# A minibinder against the loops of toxin Css4

A phenylalanine sat in a loop of the scorpion protein beta-mammal toxin Css4, offering a binder a broad aromatic face. With a leucine and a second phenylalanine, it formed a nonpolar patch edged by charged side chains, the site for a 65-residue helical minibinder. All structures and binding outcomes here were predicted by a model, and none was measured in the laboratory.

Target sequence: MNSLLMITACLALVGTVWAKEGYLVNSYTGCKFECFKLGDNDYCLRECRQQYGKGSGGYCYAFGCWCTHLYEQAVVWPLPNKTCNGK

Starting binder: GLTLEEVHEEINREFPEGESMKAEAARFLAEKAKNDPEFRRELLEKIESVSPEFARAIREALAAQ

Computed backbone of the complex, before any changes:
Amino acid sequence: MNSLLMITACLALVGTVWAKEGYLVNSYTGCKFECFKLGDNDYCLRECRQQYGKGSGGYCYAFGCWCTHLYEQAVVWPLPNKTCNGK
Amino acid sequence: GLTLEEVHEEINREFPEGESMKAEAARFLAEKAKNDPEFRRELLEKIESVSPEFARAIREALAAQ
Repeated sequence: MNSLLMITACLALVGTVWAKEGYLVNSYTGCKFECFKLGDNDYCLRECRQQYGKGSGGYCYAFGCWCTHLYEQAVVWPLPNKTCNGK
Repeated sequence: GLTLEEVHEEINREFPEGESMKAEAARFLAEKAKNDPEFRRELLEKIESVSPEFARAIREALAAQ
């Protein structure tokens, strides 16, 4: 009982820590989501929230949408076998 | 050399319309990268992971000089 509660509490803490950040990724192509207006960017905010949830943030950096406050299990760029150029 | 962060502020100032000025931005970035090979390599590597088409536009602008 105590071990299961401790394991469950640890998993819940990992699951509720929204500190992950990363580039929004297109799961079909493996590319980042392109943005042009660097910094504060309503498109990036909207797309990050659509993919990762309403608690997420997003902005444009180096022409890619950077998402913040992500769940630890969120999938971000790069994908294991897709690097935009098929590498 | 220049960094993408340094160029970021300049792009926000010079191209306030964003995507509608993307061709002008490609030429601007090519000019910044023309005489800075370290910035050129970093820029093209980063843009290639976002949009191969935009990276091509920058390379074409570099070749036109």

Each variant was made from the reference, meaning the best design so far, and compared with it.

## The phenylalanine patch and its neighboring loop

The first variant changed binder leucine 29 to tyrosine, glutamate 48 to aspartate and serine 51 to alanine. Leu29, in helix 2, had rested on target Phe63, while Glu48 grazed target Cys84 and Asn85, and Ser51 grazed target Glu34. The calculation strongly disfavored the variant, and no reliable binding mode emerged. Tyrosine may have crowded Phe63, but the three effects could not be separated.

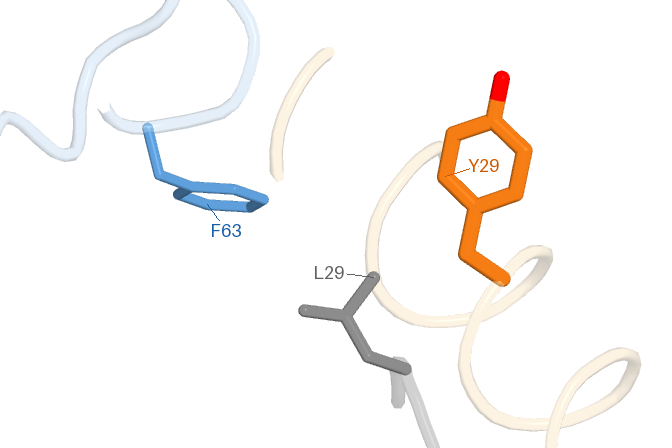
Leucine 29 to tyrosine near target Phe63, overlaid on the earlier pose, with the old side chain gray, the new one orange and the target blue. Throughout, dashed lines are the polar contacts of just the one model drawn; a bond that most other predictions lack is treated as absent in the text.

Alanine 25 to valine altered a helix 2 contact with target Phe36, and came with glutamate 48 to threonine at the rim. The pair scored level with the reference and was not kept. Val25 met target Phe63 instead, while binder Glu19 reached Phe36, suggesting an even trade.

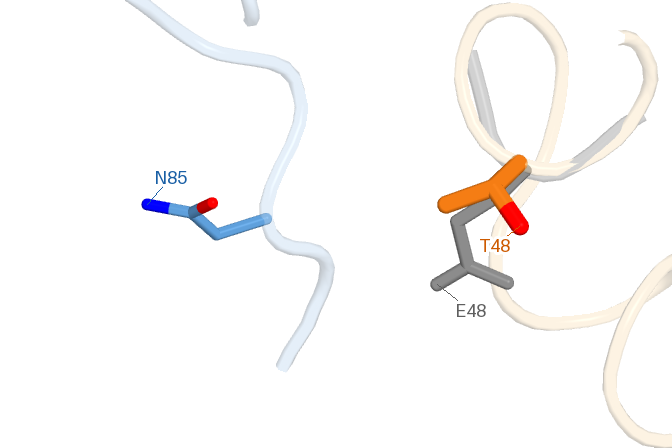
Glutamate 48 to threonine beside target Asn85.

In helix 1, histidine 8 to phenylalanine was paired with asparagine 12 to tyrosine. Both original residues had touched target Leu38 and hydrogen-bonded to its backbone, and His8 also bonded to that of Gly39. This variant scored far below the reference and could not be placed with confidence. Lost hydrogen bonds and added bulk were both plausible causes.

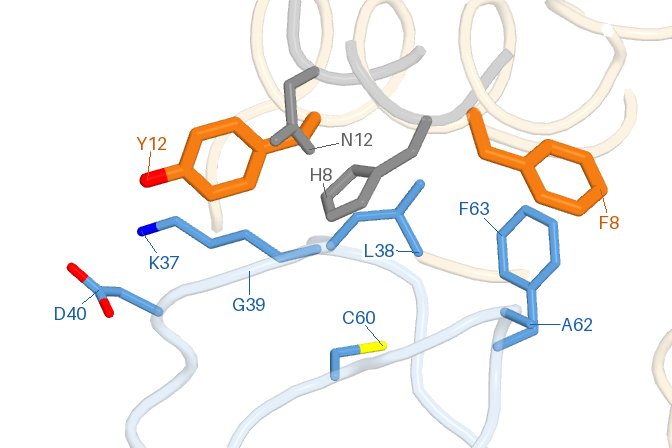
Histidine 8 to phenylalanine and asparagine 12 to tyrosine, near target Leu38, Gly39 and Phe63.

## Helices 1 and 3 along the flanks

Glutamate 9 to leucine, lysine 46 to phenylalanine and glutamate 48 to glutamine came together. Glu9 had lacked a steady partner, Lys46 had only brushed target Lys32 and Ala62, and Glu48 lay at the rim. The combination was predicted to stabilize the complex and became the reference. Leu9 now lay against target Leu38, and Phe46 against target Tyr23, Lys32 and Ala62, while Gln48 stayed peripheral. Binder His8 gained hydrogen bonds to the backbone of target Phe36 and Ala62, although binder Leu29 and Val50 left Phe63. The gain probably reflected wider nonpolar burial, though no single mutation could be credited.

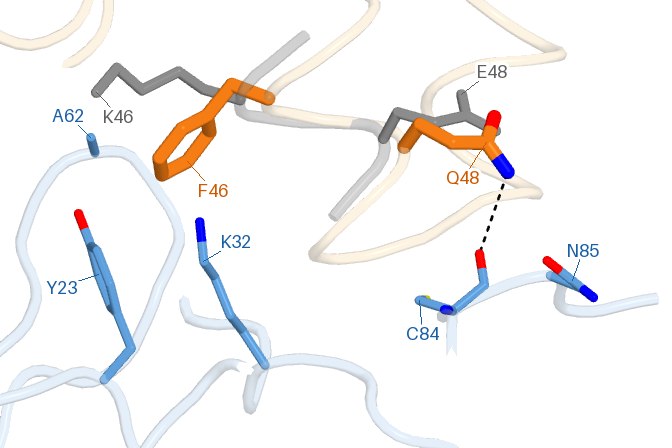
Lysine 46 to phenylalanine and glutamate 48 to glutamine, with target Tyr23, Lys32, Ala62, Cys84 and Asn85.

The next variant took glutamate 5 to tryptophan, facing target Tyr61, and phenylalanine 46 to tyrosine, beside target Tyr23 and Ala62. The calculation showed no real preference, so the reference stood. Trp5 stayed on Tyr61, and Tyr46 hydrogen-bonded to Tyr23 and the Ala62 backbone. Those bonds may only have repaid the cost of taking a hydroxyl out of water.

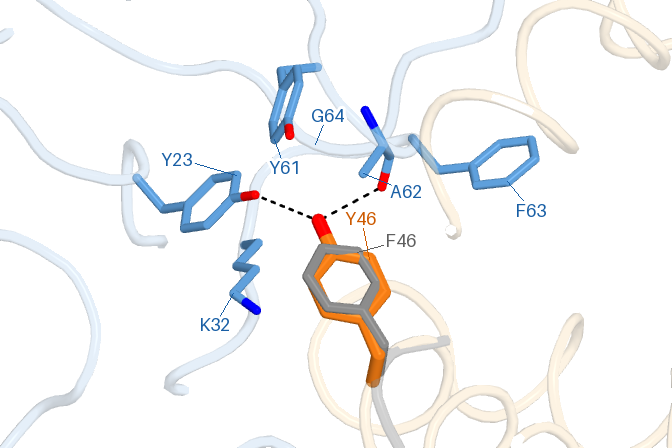
Phenylalanine 46 to tyrosine among target Tyr23, Lys32 and Ala62.

Isoleucine 11 to threonine and glutamate 19 to aspartate shortened two binder residues that by then touched target Phe36. Predicted stability hardly moved, and neither was retained. Thr11 held the contact, Asp19 nearly lost it and binder Phe15 joined in, while binder Phe54 left target Phe63. The packing around Phe36 seemed able to rearrange.

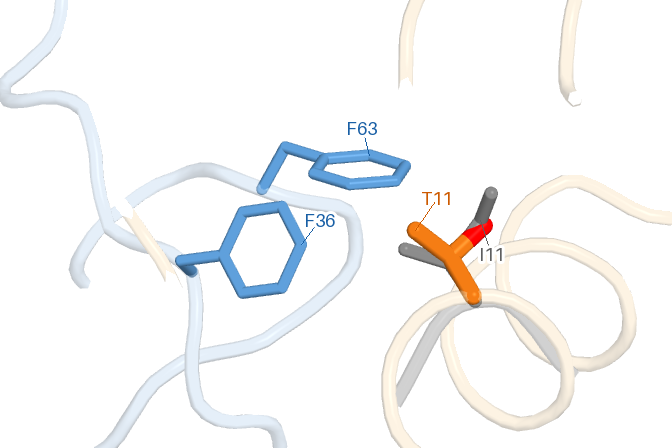
Isoleucine 11 to threonine with target Phe36 and Phe63.

Glutamate 5 to phenylalanine and leucine 9 to tryptophan put rings at the binder positions touching target Tyr61 and Leu38, respectively. The result was comparable by the score, leaving the reference in place. Both contacts persisted and Phe5 also reached Leu38, so extra aromatic surface apparently offered little here.

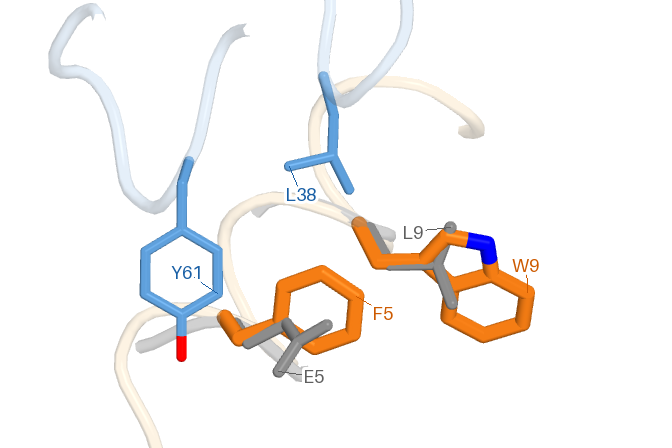
Glutamate 5 to phenylalanine and leucine 9 to tryptophan, with target Leu38 and Tyr61.

Glutamate 5 to leucine, again opposite target Tyr61, was combined with glutamate 17 to aspartate at a loop position with no steady partner. The calculation favored this variant, and both mutations were carried forward. Leu5 lay on Tyr61, and Asp17 skimmed target Lys37. Binder His8 settled against target Phe36, and binder Ile11 and Leu29 against Phe63. In exchange, binder Ile11 and Asn12 lost contacts with Phe36, and Phe46 left target Tyr23. Leucine may have seated helix 1 better, although its effect was not isolated.

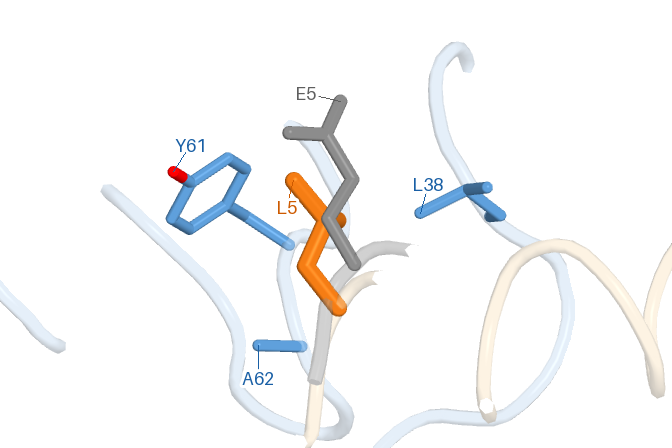
Glutamate 5 to leucine near target Leu38, Tyr61 and Ala62.

## The center of the interface

Asparagine 12 to serine shortened a binder residue that touched target Leu38 and bonded to its backbone. It came with proline 52 to alanine, at a helix 4 position with no lasting contact. Superior by the score, this design became the reference. Ser12 still touched Leu38 without the hydrogen bond, and Ala52 just reached target Asn85. The bond was evidently dispensable, but the contacts did not explain the gain.

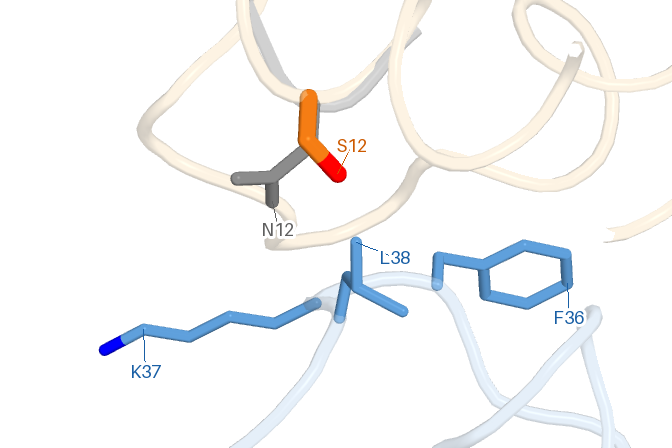
Asparagine 12 to serine beside target Phe36, Lys37 and Leu38.

Histidine 8 to serine, lysine 22 to phenylalanine and phenylalanine 46 to leucine followed. His8 had nestled among target Phe36, Leu38, Ala62 and Phe63, bonding to the backbone of all but Leu38. Lys22 had formed a salt bridge with target Glu34 and leaned on Phe36, and Phe46 by then rested on Phe63. The mutations were predicted to destabilize the complex greatly. Ser8 kept only a contact with Phe63, Phe22 touched the same partners without the salt bridge, and Leu46 remained on Phe63. The likely cost was the histidine's link between two target loops, the charge pair, or both.

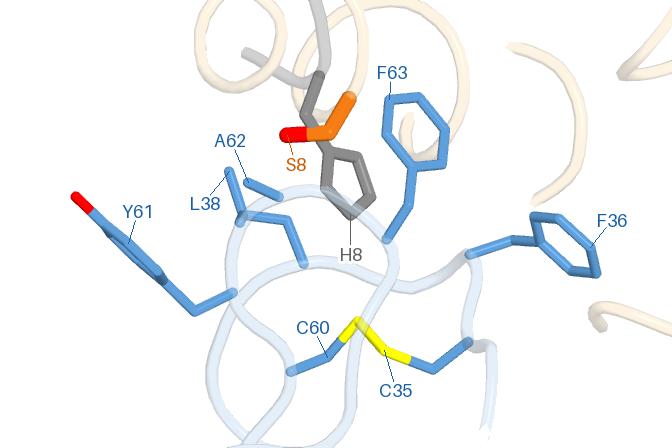
Histidine 8 to serine amid target Phe36, Leu38, Ala62 and Phe63.

Serine 12 to proline, next to target Leu38, accompanied phenylalanine 54 to lysine, which replaced a helix 4 ring lying on target Glu34 and Phe36. The variant fell far below the reference in score, and the model found no dependable placement. Proline could have distorted helix 1, and lysine would have brought a charge onto the aromatic patch.

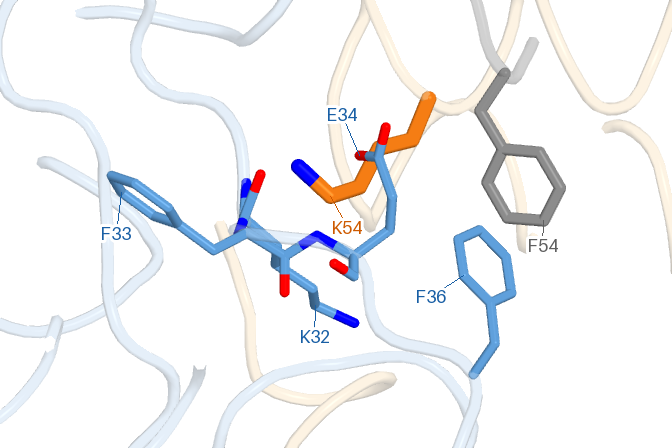
Phenylalanine 54 to lysine, overlaid on the earlier pose, near target Lys32, Glu34 and Phe36.

## The edge at target Lys32 and Trp77

Methionine 21 to isoleucine was tried with serine 49 to aspartate. Binder Met21 had touched target Phe36, while Ser49, in helix 3, lay against target Lys32 and Trp77 and shared a main-chain hydrogen bond with Lys32. The calculation disfavored the pair. Asp49 preserved the serine's contacts, but Ile21 lost hold of the target, perhaps for lack of methionine's reach. A cost from partly burying the aspartate was also possible.

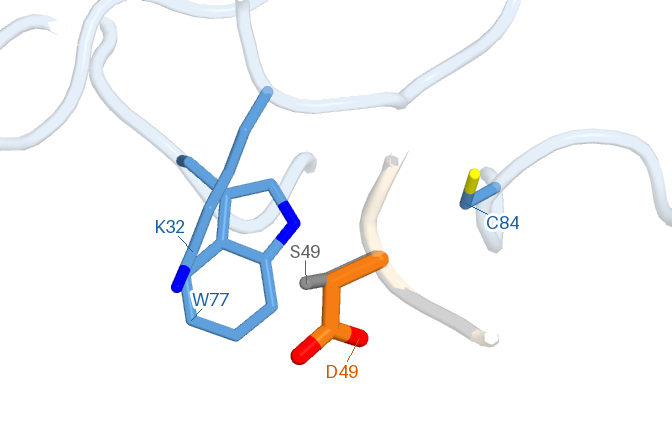
Serine 49 to aspartate with target Lys32, Trp77 and Cys84.

Serine 49 to aspartate then recurred with leucine 5 to glutamate, which restored the original residue opposite target Tyr61. This design was far inferior by the score. Asp49 again kept its contacts, and Glu5 touched target Tyr61 and Ala62. Together with the earlier gain, this suggested that leucine suited that surface better than a carboxylate, though Asp49 may have shared the blame.

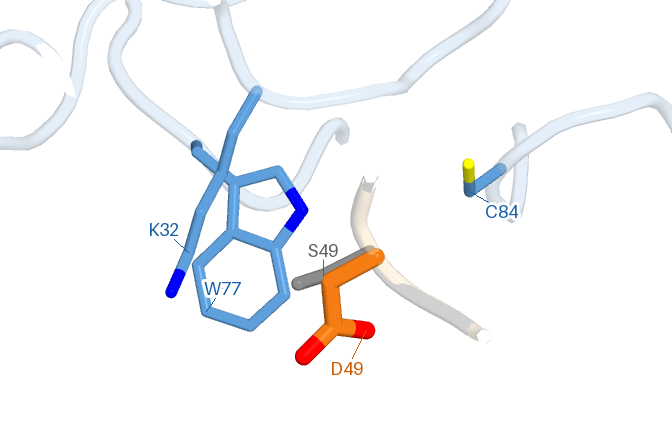
Serine 49 to aspartate in this variant, beside target Lys32, Trp77 and Cys84.

Helix 3 next received phenylalanine 39 to leucine, leucine 44 to glutamate and glutamine 48 to glutamate. Of the old residues, only Gln48 had even a faint contact, with target Cys84. The score was essentially unchanged, and the reference remained. Contacts were likewise unaltered, consistent with positions largely outside the interface.

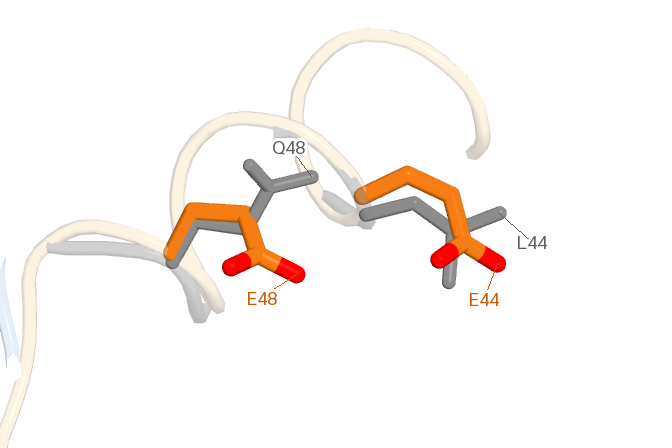
Glutamine 48 to glutamate and leucine 44 to glutamate, with no target residue near enough to draw.

Leucine 5 to tryptophan, serine 49 to methionine and phenylalanine 54 to histidine spanned the site. On the target, Leu5 had met Tyr61, Ser49 had met Lys32 and Trp77, and Phe54 had met Glu34 and Phe36. The set was heavily disfavored by the calculation, and its binding geometry was uncertain. Since Trp5 had been tolerated earlier, suspicion fell on the long methionine or the more polar histidine.

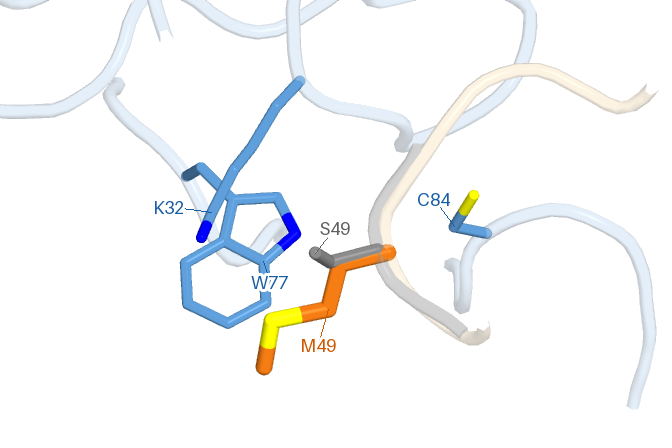
Serine 49 to methionine, overlaid on the earlier pose, near target Lys32, Trp77 and Cys84.

Serine 49 to threonine added a methyl group beside target Lys32 and Trp77, and alanine 52 to isoleucine enlarged a residue that grazed target Asn85. The variant scored on a par with the reference and was not adopted. Both positions kept their contacts, suggesting room for either small hydroxyl side chain at position 49.

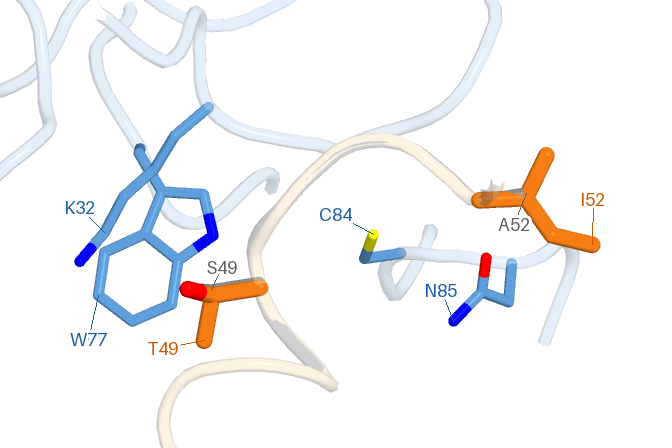
Serine 49 to threonine and alanine 52 to isoleucine, with target Lys32, Trp77, Cys84 and Asn85.

Valine 50 to isoleucine was paired with alanine 52 to histidine. Val50, in a binder loop, had pressed on target Glu34 and bonded through its backbone to target Asn85, which Ala52 brushed. The pair was predicted to destabilize the complex. Ile50 lost the bond and only skimmed target Cys31, Glu34 and Cys84, and His52 found no steady partner. The larger side chains may have displaced the loop.

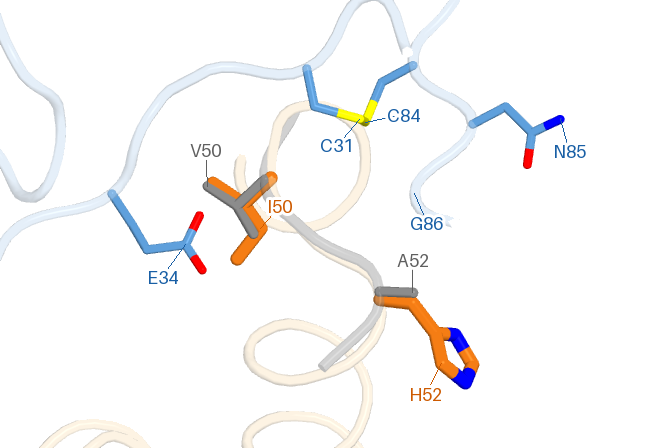
Valine 50 to isoleucine and alanine 52 to histidine, near target Cys31, Glu34, Cys84 and Asn85.

## The interface as a whole

The best design was the one that introduced Ser12 and Ala52, and it also carried Leu5, Leu9, Asp17, Phe46 and Gln48. It scored far above the starting binder, with a confidently predicted interface.

Final binder: GLTLLEVHLEISREFPDGESMKAEAARFLAEKAKNDPEFRRELLEFIQSVSAEFARAIREALAAQ

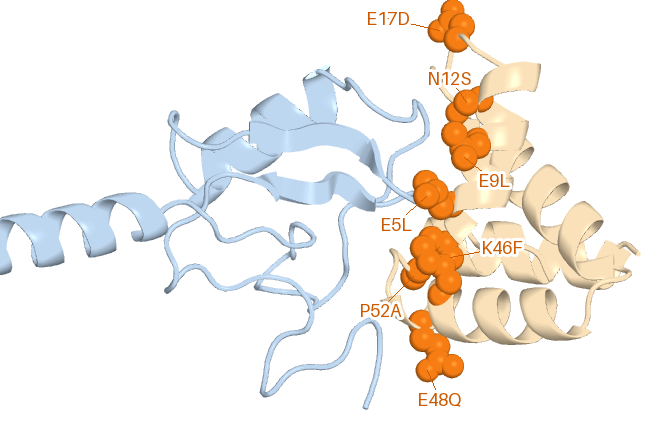
The final complex, with the target pale blue, the binder pale orange and the side chains that differ from the start as orange spheres.

The predictions favored nonpolar cover for the target's patch: binder Leu5 on Tyr61, Leu9 on Leu38, Ile11, Leu29 and Phe46 on Phe63, and Met21, Ala25 and Phe54 on Phe36. Within that cover they favored specific polar partners, with binder His8 bridging the backbones of two target loops, and binder Lys22 and Ser51 engaging target Glu34. Compact residues suited the close approaches: serine at binder position 12, serine or threonine at 49, and valine at 50.

Larger rings at binder positions 5 and 9 brought no predicted benefit. The changes to avoid, all inferred from combined mutations, were replacing His8 or Lys22, swapping Met21 for a branched residue, putting charge at 5, 49 or 54, placing proline within helix 1, and adding bulk at 12, 29 or 50 or a long side chain at 49.